The target is a STAS/SEC14 domain-containing protein from Cytophagales, possibly just one domain of it.

Target sequence: MEAPALADVIFANGAAALSTDGSAYLRLTWLSGPRRFEDFRTVLNVLLQACRRQGTGKVLVDQRHMSTLTPAEEHWIANDWLPRSVVQGNYRYAAILPPTDAEALACMKALNWPPVPEAPYFATFSDESSALSWLRRQIPVASHHLA

Starting minibinder sequence: SERRRKMRRLFYLINKNADDKERPLASDGSKIVYDFLEGDLKEQKKQLKKLKKFVKKNKGKLSKEMRGYYNEAIKLMKEEIKESQ

A model of the two together, with the target as the first chain:
């Protein structure tokens, strides 16, 4: 399992671990191997709660060991989670470290999410340093979109 | 807040060290603890009872080491509730 920042773990289950290294961004680290659909949904809902509480809307999404999304996971993200993510979580910026597995990577590139109002901005990076630099430059989302 | 951080780290370790057969149980336990930490006093009492029943029901499926981690979580939950009253 990839080593998340253990000092500030927020939540972990069989699908992923969610942590923080302070107040700048959240780190979501996907675990390898099979996962239950319930655990997938739970950790992503916890992510939205953490984003809302933190207020910056910045997430580093580490998918490097992530297995391919299942059809149920893809459908749920598109039709339930993404539409709620901005409104409920203030989830605005995701810097993605994509899967190293070729099949998983190809599936992620082929995804075509339906349009949602104020959808999060996603960007993909080959290394963590570049991803974190991009996140640092983004304007924090705190209560501004509600004013 | 140090007690809450301990509870979160405990369940991170439980999930990290769970074998394939324990992994679904570890996820279920993590949800109980998360709901405890997010809940008010009424919810915290409910989740404490739920975790105690969970450990009792699954005693035969949990290693001695894992039961120890769950029992420590129960202890920390009791302390959190006591401090709130």
């Amino acid at each position: 399992m990839e080593a998340p920042a253990l000092a500030d773990v927020i939540f972990a289950n069989g699908a992923a671990a969610l942590s923080t290294d302070g107040s700048a961004y959240l780190r979501l680290t996907w675990l390898s191997g099979p996962r239950r659909f319930e655990d997938f949904r739970t950790v992503l809902n916890v992510l939205l709660q953490a984003c809302r509480r933190q207020g910056t809307g910045k997430v580093l999404v580490d998918q490097r060991h992530m297995s391919t999304l299942t059809p149920a996971e893809e459908h749920w993200i598109a039709n339930d989670w993404l539409p709620r993510s901005v409104v409920q979580g203030n989830y605005r910026y995701a810097a993605i470290l994509p899967p190293t597995d070729a099949e998983a990577l190809a599936c992620m590139k082929a995804l075509n999410w339906p349009p949602v109002p104020e959808a999060p901005y996603f960007a993909t990076f080959s290394d963590e340093s570049s991803a974190l630099s991009w996140l640092r430059r983004q304007i924090p989302v705190a209560s501004h979109h509600l004013a | 807040s140090e007690r809450r951080r301990k509870m979160r780290r405990l369940f991170y370790l439980i999930n990290k060290n769970a074998d394939d057969k324990e992994r679904p149980l570890a996820s279920d336990g993590s949800k109980i603890v998360y709901d405890f930490l997010e809940g008010d006093l009424k919810e915290q009492k409910k989740q404490l009872k739920k975790l105690k029943k969970f450990v009792k029901k699954n005693k035969g499926k949990l290693s001695k080491e894992m039961r120890g981690y769950y029992n420590e979580a129960i202890k920390l939950m009791k302390e959190e509730i006591k401090e709130s009253q």

All structures and binding outcomes here are computational predictions, not measurements.

Assume we substitute R to F at position 9, in the binder's first helix. Is binding predicted to drop?

Result: No, it is predicted to rise. R9 only grazes target A7, and F9 only grazes target V9. An aromatic ring may suit this nonpolar stretch, but such faint contacts do not explain the gain. This design becomes the reference, against which further substitutions are compared.

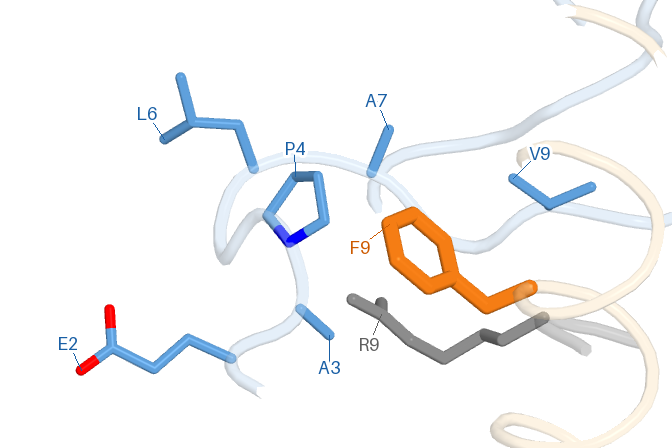
R to F at position 9, with the old side chain gray, the new one orange, and target residues including A7 and V9 blue. Here and below, any dashes link polar atoms that lie close in one sampled model; the text counts only contacts that most of the models share.

Can you tell me whether R to V at position 23, in the second helix, gains or loses affinity?

Result: It loses a great deal of predicted affinity. R23 rests against target G14 and hydrogen bonds to the backbone of target P34. Valine hardly reaches G14, and binder N15 also loses its hydrogen bond to that residue. These target loops probably favor a long side chain that can donate hydrogen bonds. R23 stays.

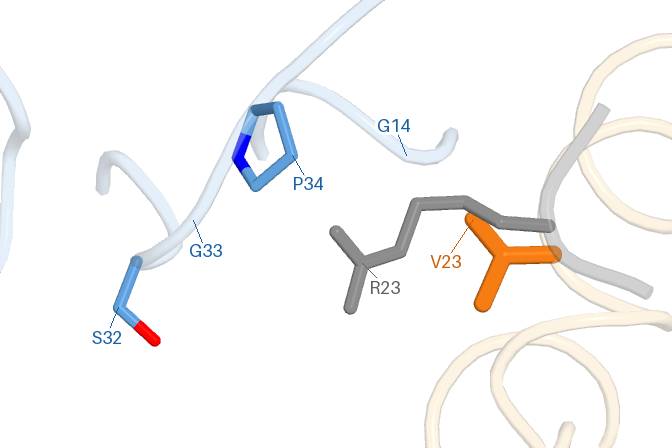
R to V at position 23, with target G14, S32, G33 and P34.

If we change N to I at position 15, in the first helix, do we lose affinity?

Result: No, we gain a large amount of predicted affinity. N15 hydrogen bonds to the backbone of target A12 and G14 and lies against target N13. Isoleucine gives up those bonds and packs against A12 and N13. Burying a nonpolar side chain on this strand seems to be worth more than polar bonds that water could also supply. The reference now carries F9 and I15.

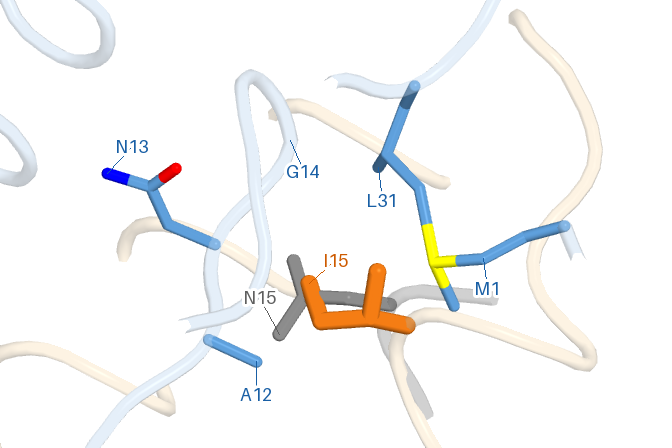
N to I at position 15, with target A12, N13 and G14.

Is the variant with F back to R at position 9 a poorer binder than the reference?

Result: No, it is predicted to be about equivalent. F9 skims target V9, whereas the restored arginine packs against target L6, as binder Y12 now does too. The earlier advantage of phenylalanine does not reappear with I15 present, so it may depend on context. The reference keeps F9.

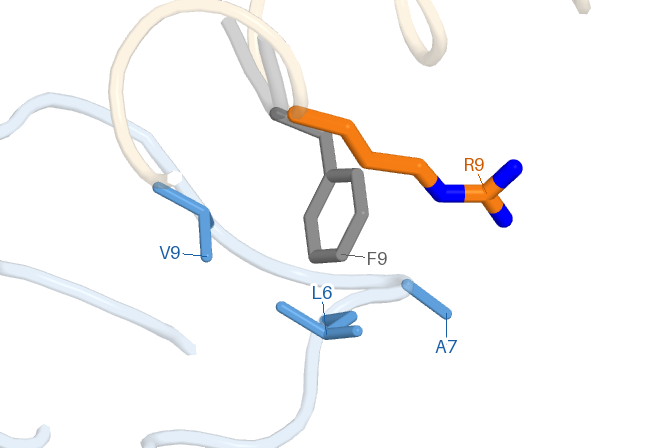
F to R at position 9, with target L6, A7 and V9.

How is binding affected by P to A at position 24 together with S to V at position 30, both in the second helix?

Result: Positively, according to the prediction. A24 keeps proline's packing against target R36 and adds a hydrogen bond to it through the binder's backbone. V30 trades serine's bond to the backbone of target A12 for packing against target F11 and N13.

The first helix adjusts too: binder F9 meets target P4, and binder F11 meets target V9 and I10, while binder Y12 leaves V9. Either the backbone bond or the added nonpolar packing could be responsible, since neither substitution is tested alone. Both join the reference.

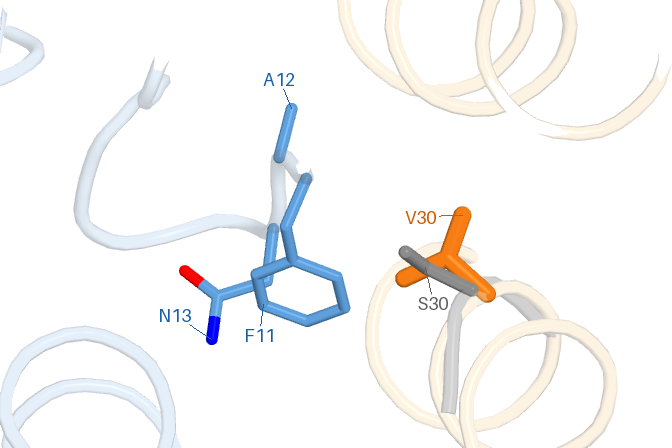
S to V at position 30, with target F11, A12 and N13.

Assume we introduce K to R at position 6, in the first helix. Is binding predicted to drop?

Result: No, it is predicted to stay about level. K6 just brushes target L6, and arginine finds no lasting partner. Binder F9 slips off target P4 at no evident cost. Position 6 appears to lie at the edge of the interface, and K6 stays.

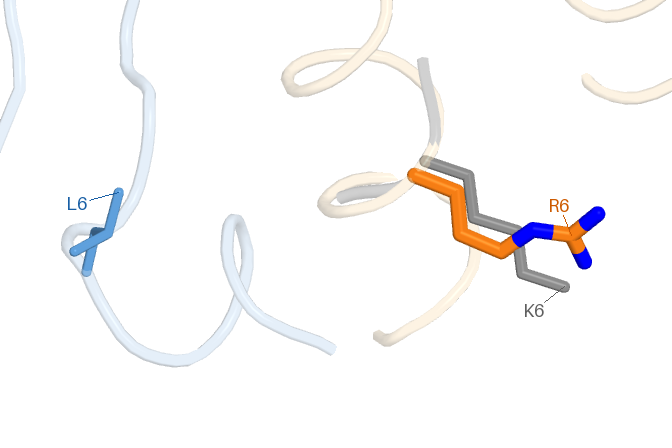
K to R at position 6, with target L6.

Does a design with F to M at position 11, in the first helix, and S to D at position 27, in the second, gain or lose affinity?

Result: It is predicted to lose heavily. Binder F11 spreads along the target from V9 to A12, while methionine touches only target F11. S27 hydrogen bonds to target D39 and the backbone of target G14. Aspartate keeps the G14 bond and forms a salt bridge with target R36, but puts a negative charge beside D39.

Binder R5 and F9 also lose packing near the target's N-terminus, although binder Y12 regains target V9. Reduced packing and charge repulsion are both plausible causes, and this design cannot separate them. Neither substitution is kept.

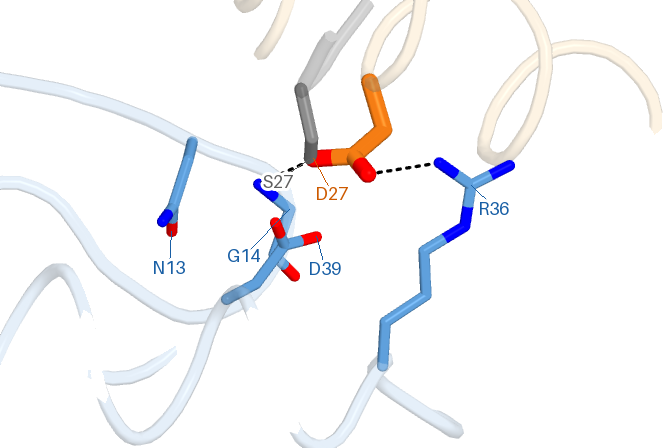
S to D at position 27, with target G14, R36 and D39.

If we change Y to K at position 12, in the first helix, do we lose affinity?

Result: Yes, predicted affinity falls. In the reference, Y12 lies along target M1 to P4 and hydrogen bonds to the backbone of M1 and A3. Lysine packs only against target V9. Binder R8 also loses its bond to the V9 backbone, and binder F9 leaves target P4. A slender, charged chain is probably a poor replacement for a flat ring under the target's N-terminus. Y12 stays.

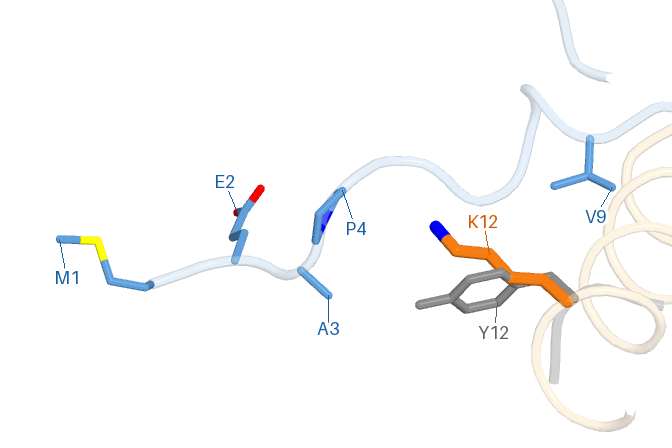
Y to K at position 12, with target M1 to P4 and V9.

Is the variant with R to Y at position 8, in the first helix, a poorer binder than the reference?

Result: Yes, it is predicted to be much poorer. R8 packs against target V9 and I10 and hydrogen bonds to the V9 backbone. Tyrosine retains only the I10 contact. Arginine seems to suit this spot because its flexible stem can lie on nonpolar residues while its tip reaches the backbone. R8 stays.

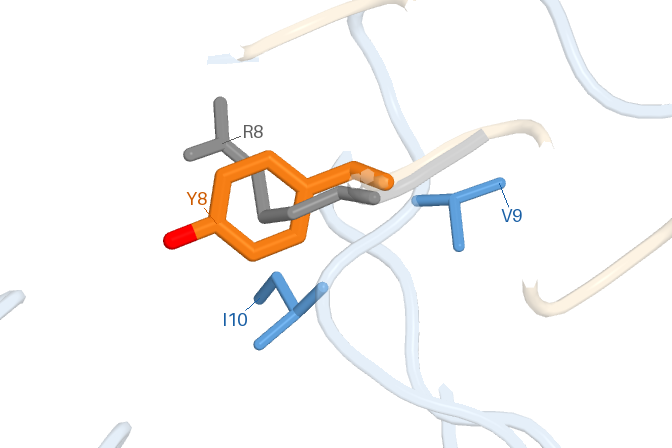
R to Y at position 8, with target V9 and I10.

How is binding affected by Y to L at position 34, in the second helix?

Result: Very negatively, in the prediction. Y34 sets its ring against target F11 and V46 and hydrogen bonds to target Q49. The leucine design cannot be placed reliably on the target, so its contacts are unknown. Leucine is shorter and has neither ring nor hydroxyl, which suggests that being hydrophobic is not enough here. Y34 stays.

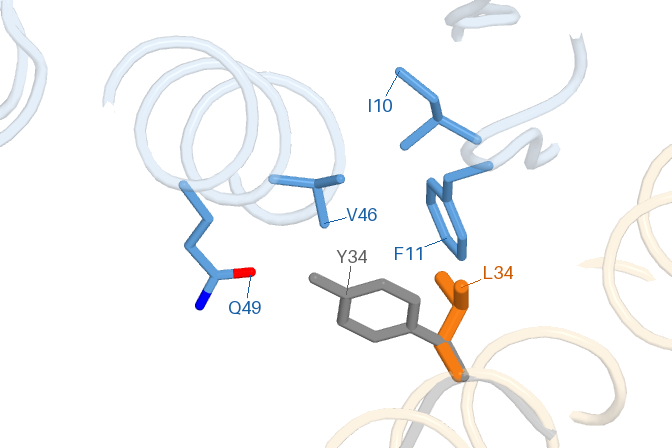
Y to L at position 34, laid onto the reference's pose, with target F11, V46 and Q49.

Assume we combine R to I at position 23 with D to N at position 28, both in the second helix. Is binding predicted to drop?

Result: Yes, it is predicted to drop sharply. Isoleucine still packs against target G14, but lacks the bond that R23 now makes to the backbone of target S32. N28 removes a negative charge near target E38, yet reduces the salt bridge with target R36 to a hydrogen bond.

Binder R8 also loses its bond to target V9, and binder F11 its packing on target A12. The loss echoes valine at position 23, though N28 may share the blame. The reference is unchanged.

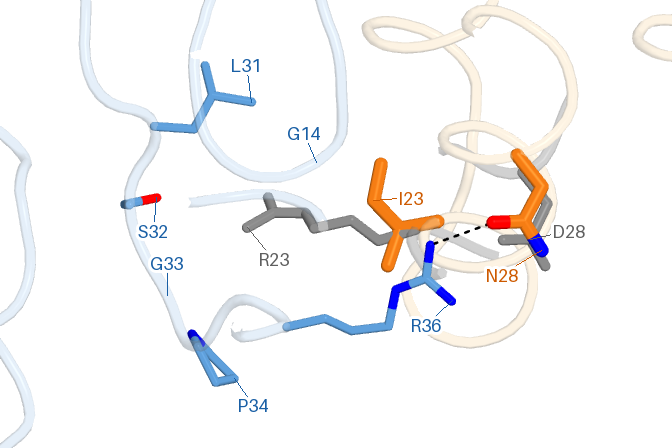
R to I at position 23 and D to N at position 28, with target G14, S32 and R36.

Can you tell me whether R to I at position 8 plus Y to V at position 12 gains or loses affinity?

Result: Predicted affinity is much lower. I8 touches target V9 but loses arginine's backbone bond and its contact with target I10. V12 packs against target L6 and V9 in place of M1 to P4. Binder F9 and F11 lose some packing as well. These short, branched side chains probably lack the reach of the originals, though their separate costs are unknown. Neither is kept.

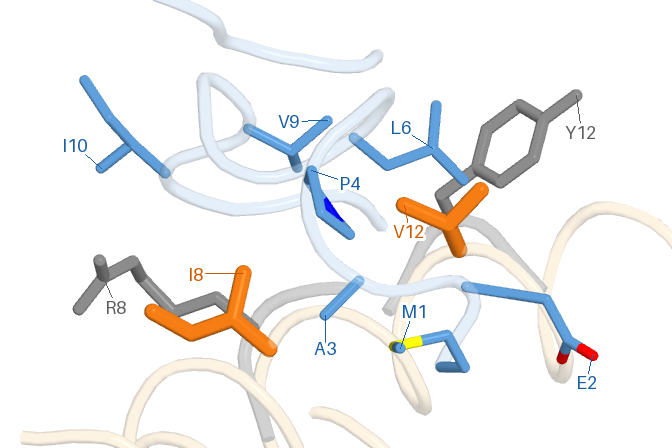
R to I at position 8 and Y to V at position 12, with target M1 to P4, L6, V9 and I10.

If we make R to S at position 23 and S to H at position 27, do we lose affinity?

Result: Yes, predicted affinity falls steeply. No dependable binding arrangement emerges, so there are no new contacts to compare. Serine is probably too short to span target G14 and S32 as R23 does, and histidine may be too bulky where S27 links target G14 and D39. Either could account for the loss, and the reference stands.

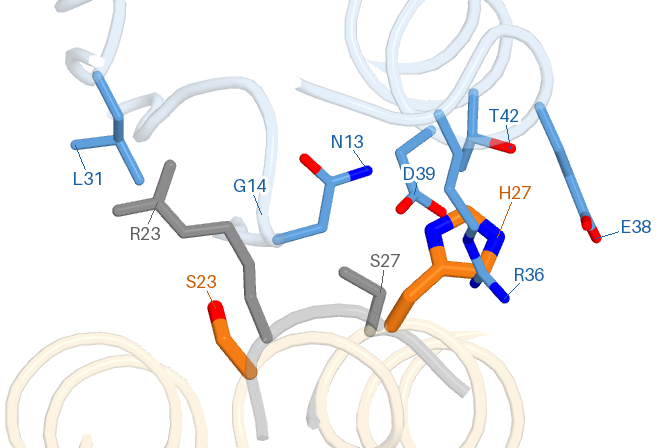
R to S at position 23 and S to H at position 27, laid onto the reference's pose, with target G14, R36 and D39.

Is the variant with K to E at position 6 a poorer binder than the reference?

Result: No, its predicted binding is about the same. Lysine's faint touch on target L6 disappears, and glutamate makes no stable contact. Even reversing the charge has little effect, as expected of a side chain that probably faces solvent. K6 stays.

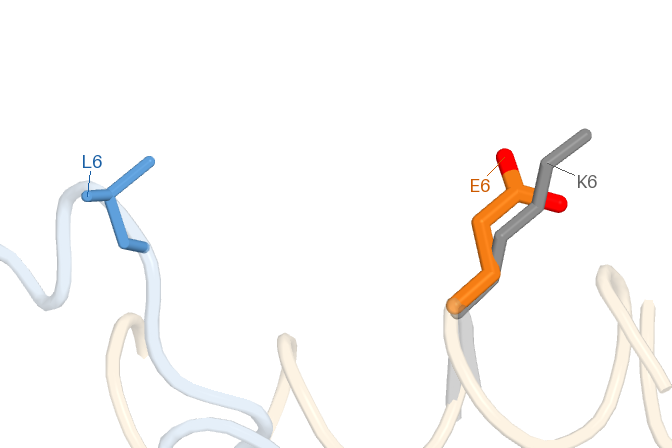
K to E at position 6, with target L6.

How is binding affected by Y to F at position 12?

Result: Hardly at all, by prediction. Phenylalanine still packs against target M1, A3 and P4, but loses the contact with target E2 and tyrosine's bonds to the M1 and A3 backbone. Binder F9 also leaves P4. Set beside the lysine result, this suggests that the ring matters and the hydroxyl is dispensable. The reference keeps Y12.

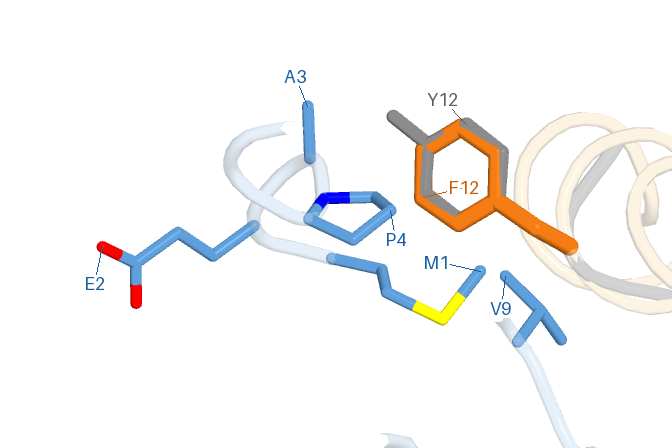
Y to F at position 12, with target M1, E2, A3 and P4.

Assume we introduce K to V at position 6. Is binding predicted to drop?

Result: No, it is predicted to hold roughly steady. Valine lacks even lysine's light contact with target L6, and binder F11 loses its packing on target V9 without apparent penalty. Positive, negative and nonpolar side chains all fare alike here, and K6 stays.

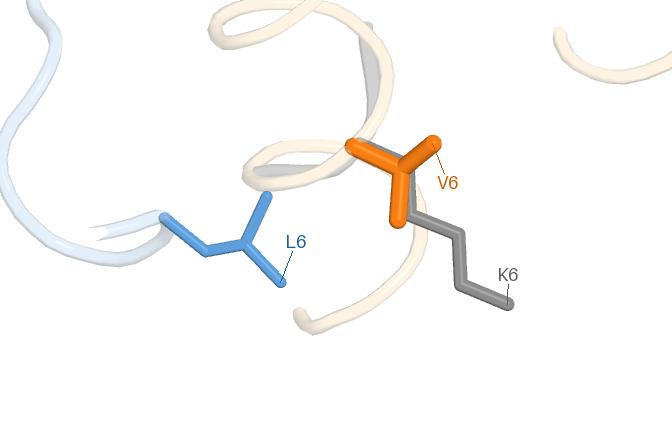
K to V at position 6, with target L6.

The best design overall is the standing reference, with R to F at position 9, N to I at position 15, P to A at position 24 and S to V at position 30. It is predicted to bind far better than the starting design, with a confidently modelled interface.

Final sequence: SERRRKMRFLFYLIIKNADDKERALASDGVKIVYDFLEGDLKEQKKQLKKLKKFVKKNKGKLSKEMRGYYNEAIKLMKEEIKESQ

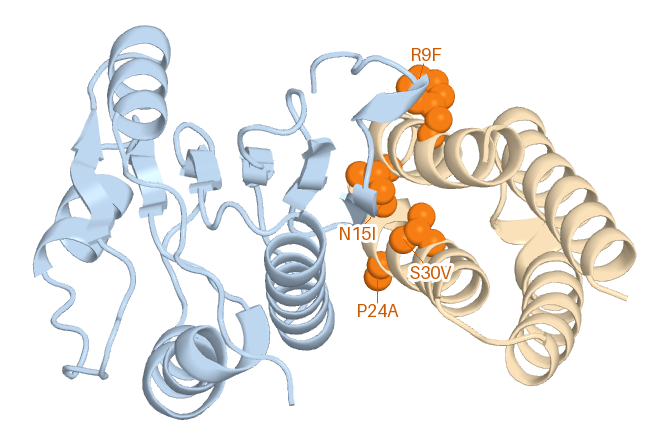
The final complex, with the target pale blue, the binder pale orange and the side chains that differ from the start as orange spheres.

What does this target want from a binder? The predictions favor nonpolar cover along target V9 to N13, supplied by binder F11, I15 and V30, with the clearest evidence for I15. They favor an aromatic ring at binder position 12, against the target's N-terminus, and tyrosine at position 34, against target F11, V46 and Q49. Arginines at binder positions 8 and 23 seem valuable for combining packing with hydrogen bonds to the target's backbone.

Near target R36 and D39, the favored binder residues are A24, a small neutral S27 and an acidic D28, although these, like F11 and V30, are tested only in pairs. Binder K31 on target T42 and the salt bridge from binder E38 to target R53 persist but are untested. Binder position 6 is tolerant, and position 9 accepts F or R once I15 is present.

The predictions argue against replacing the arginines at 8 and 23, giving up the rings at 12 and 34 and, more tentatively, putting bulk or negative charge at position 27.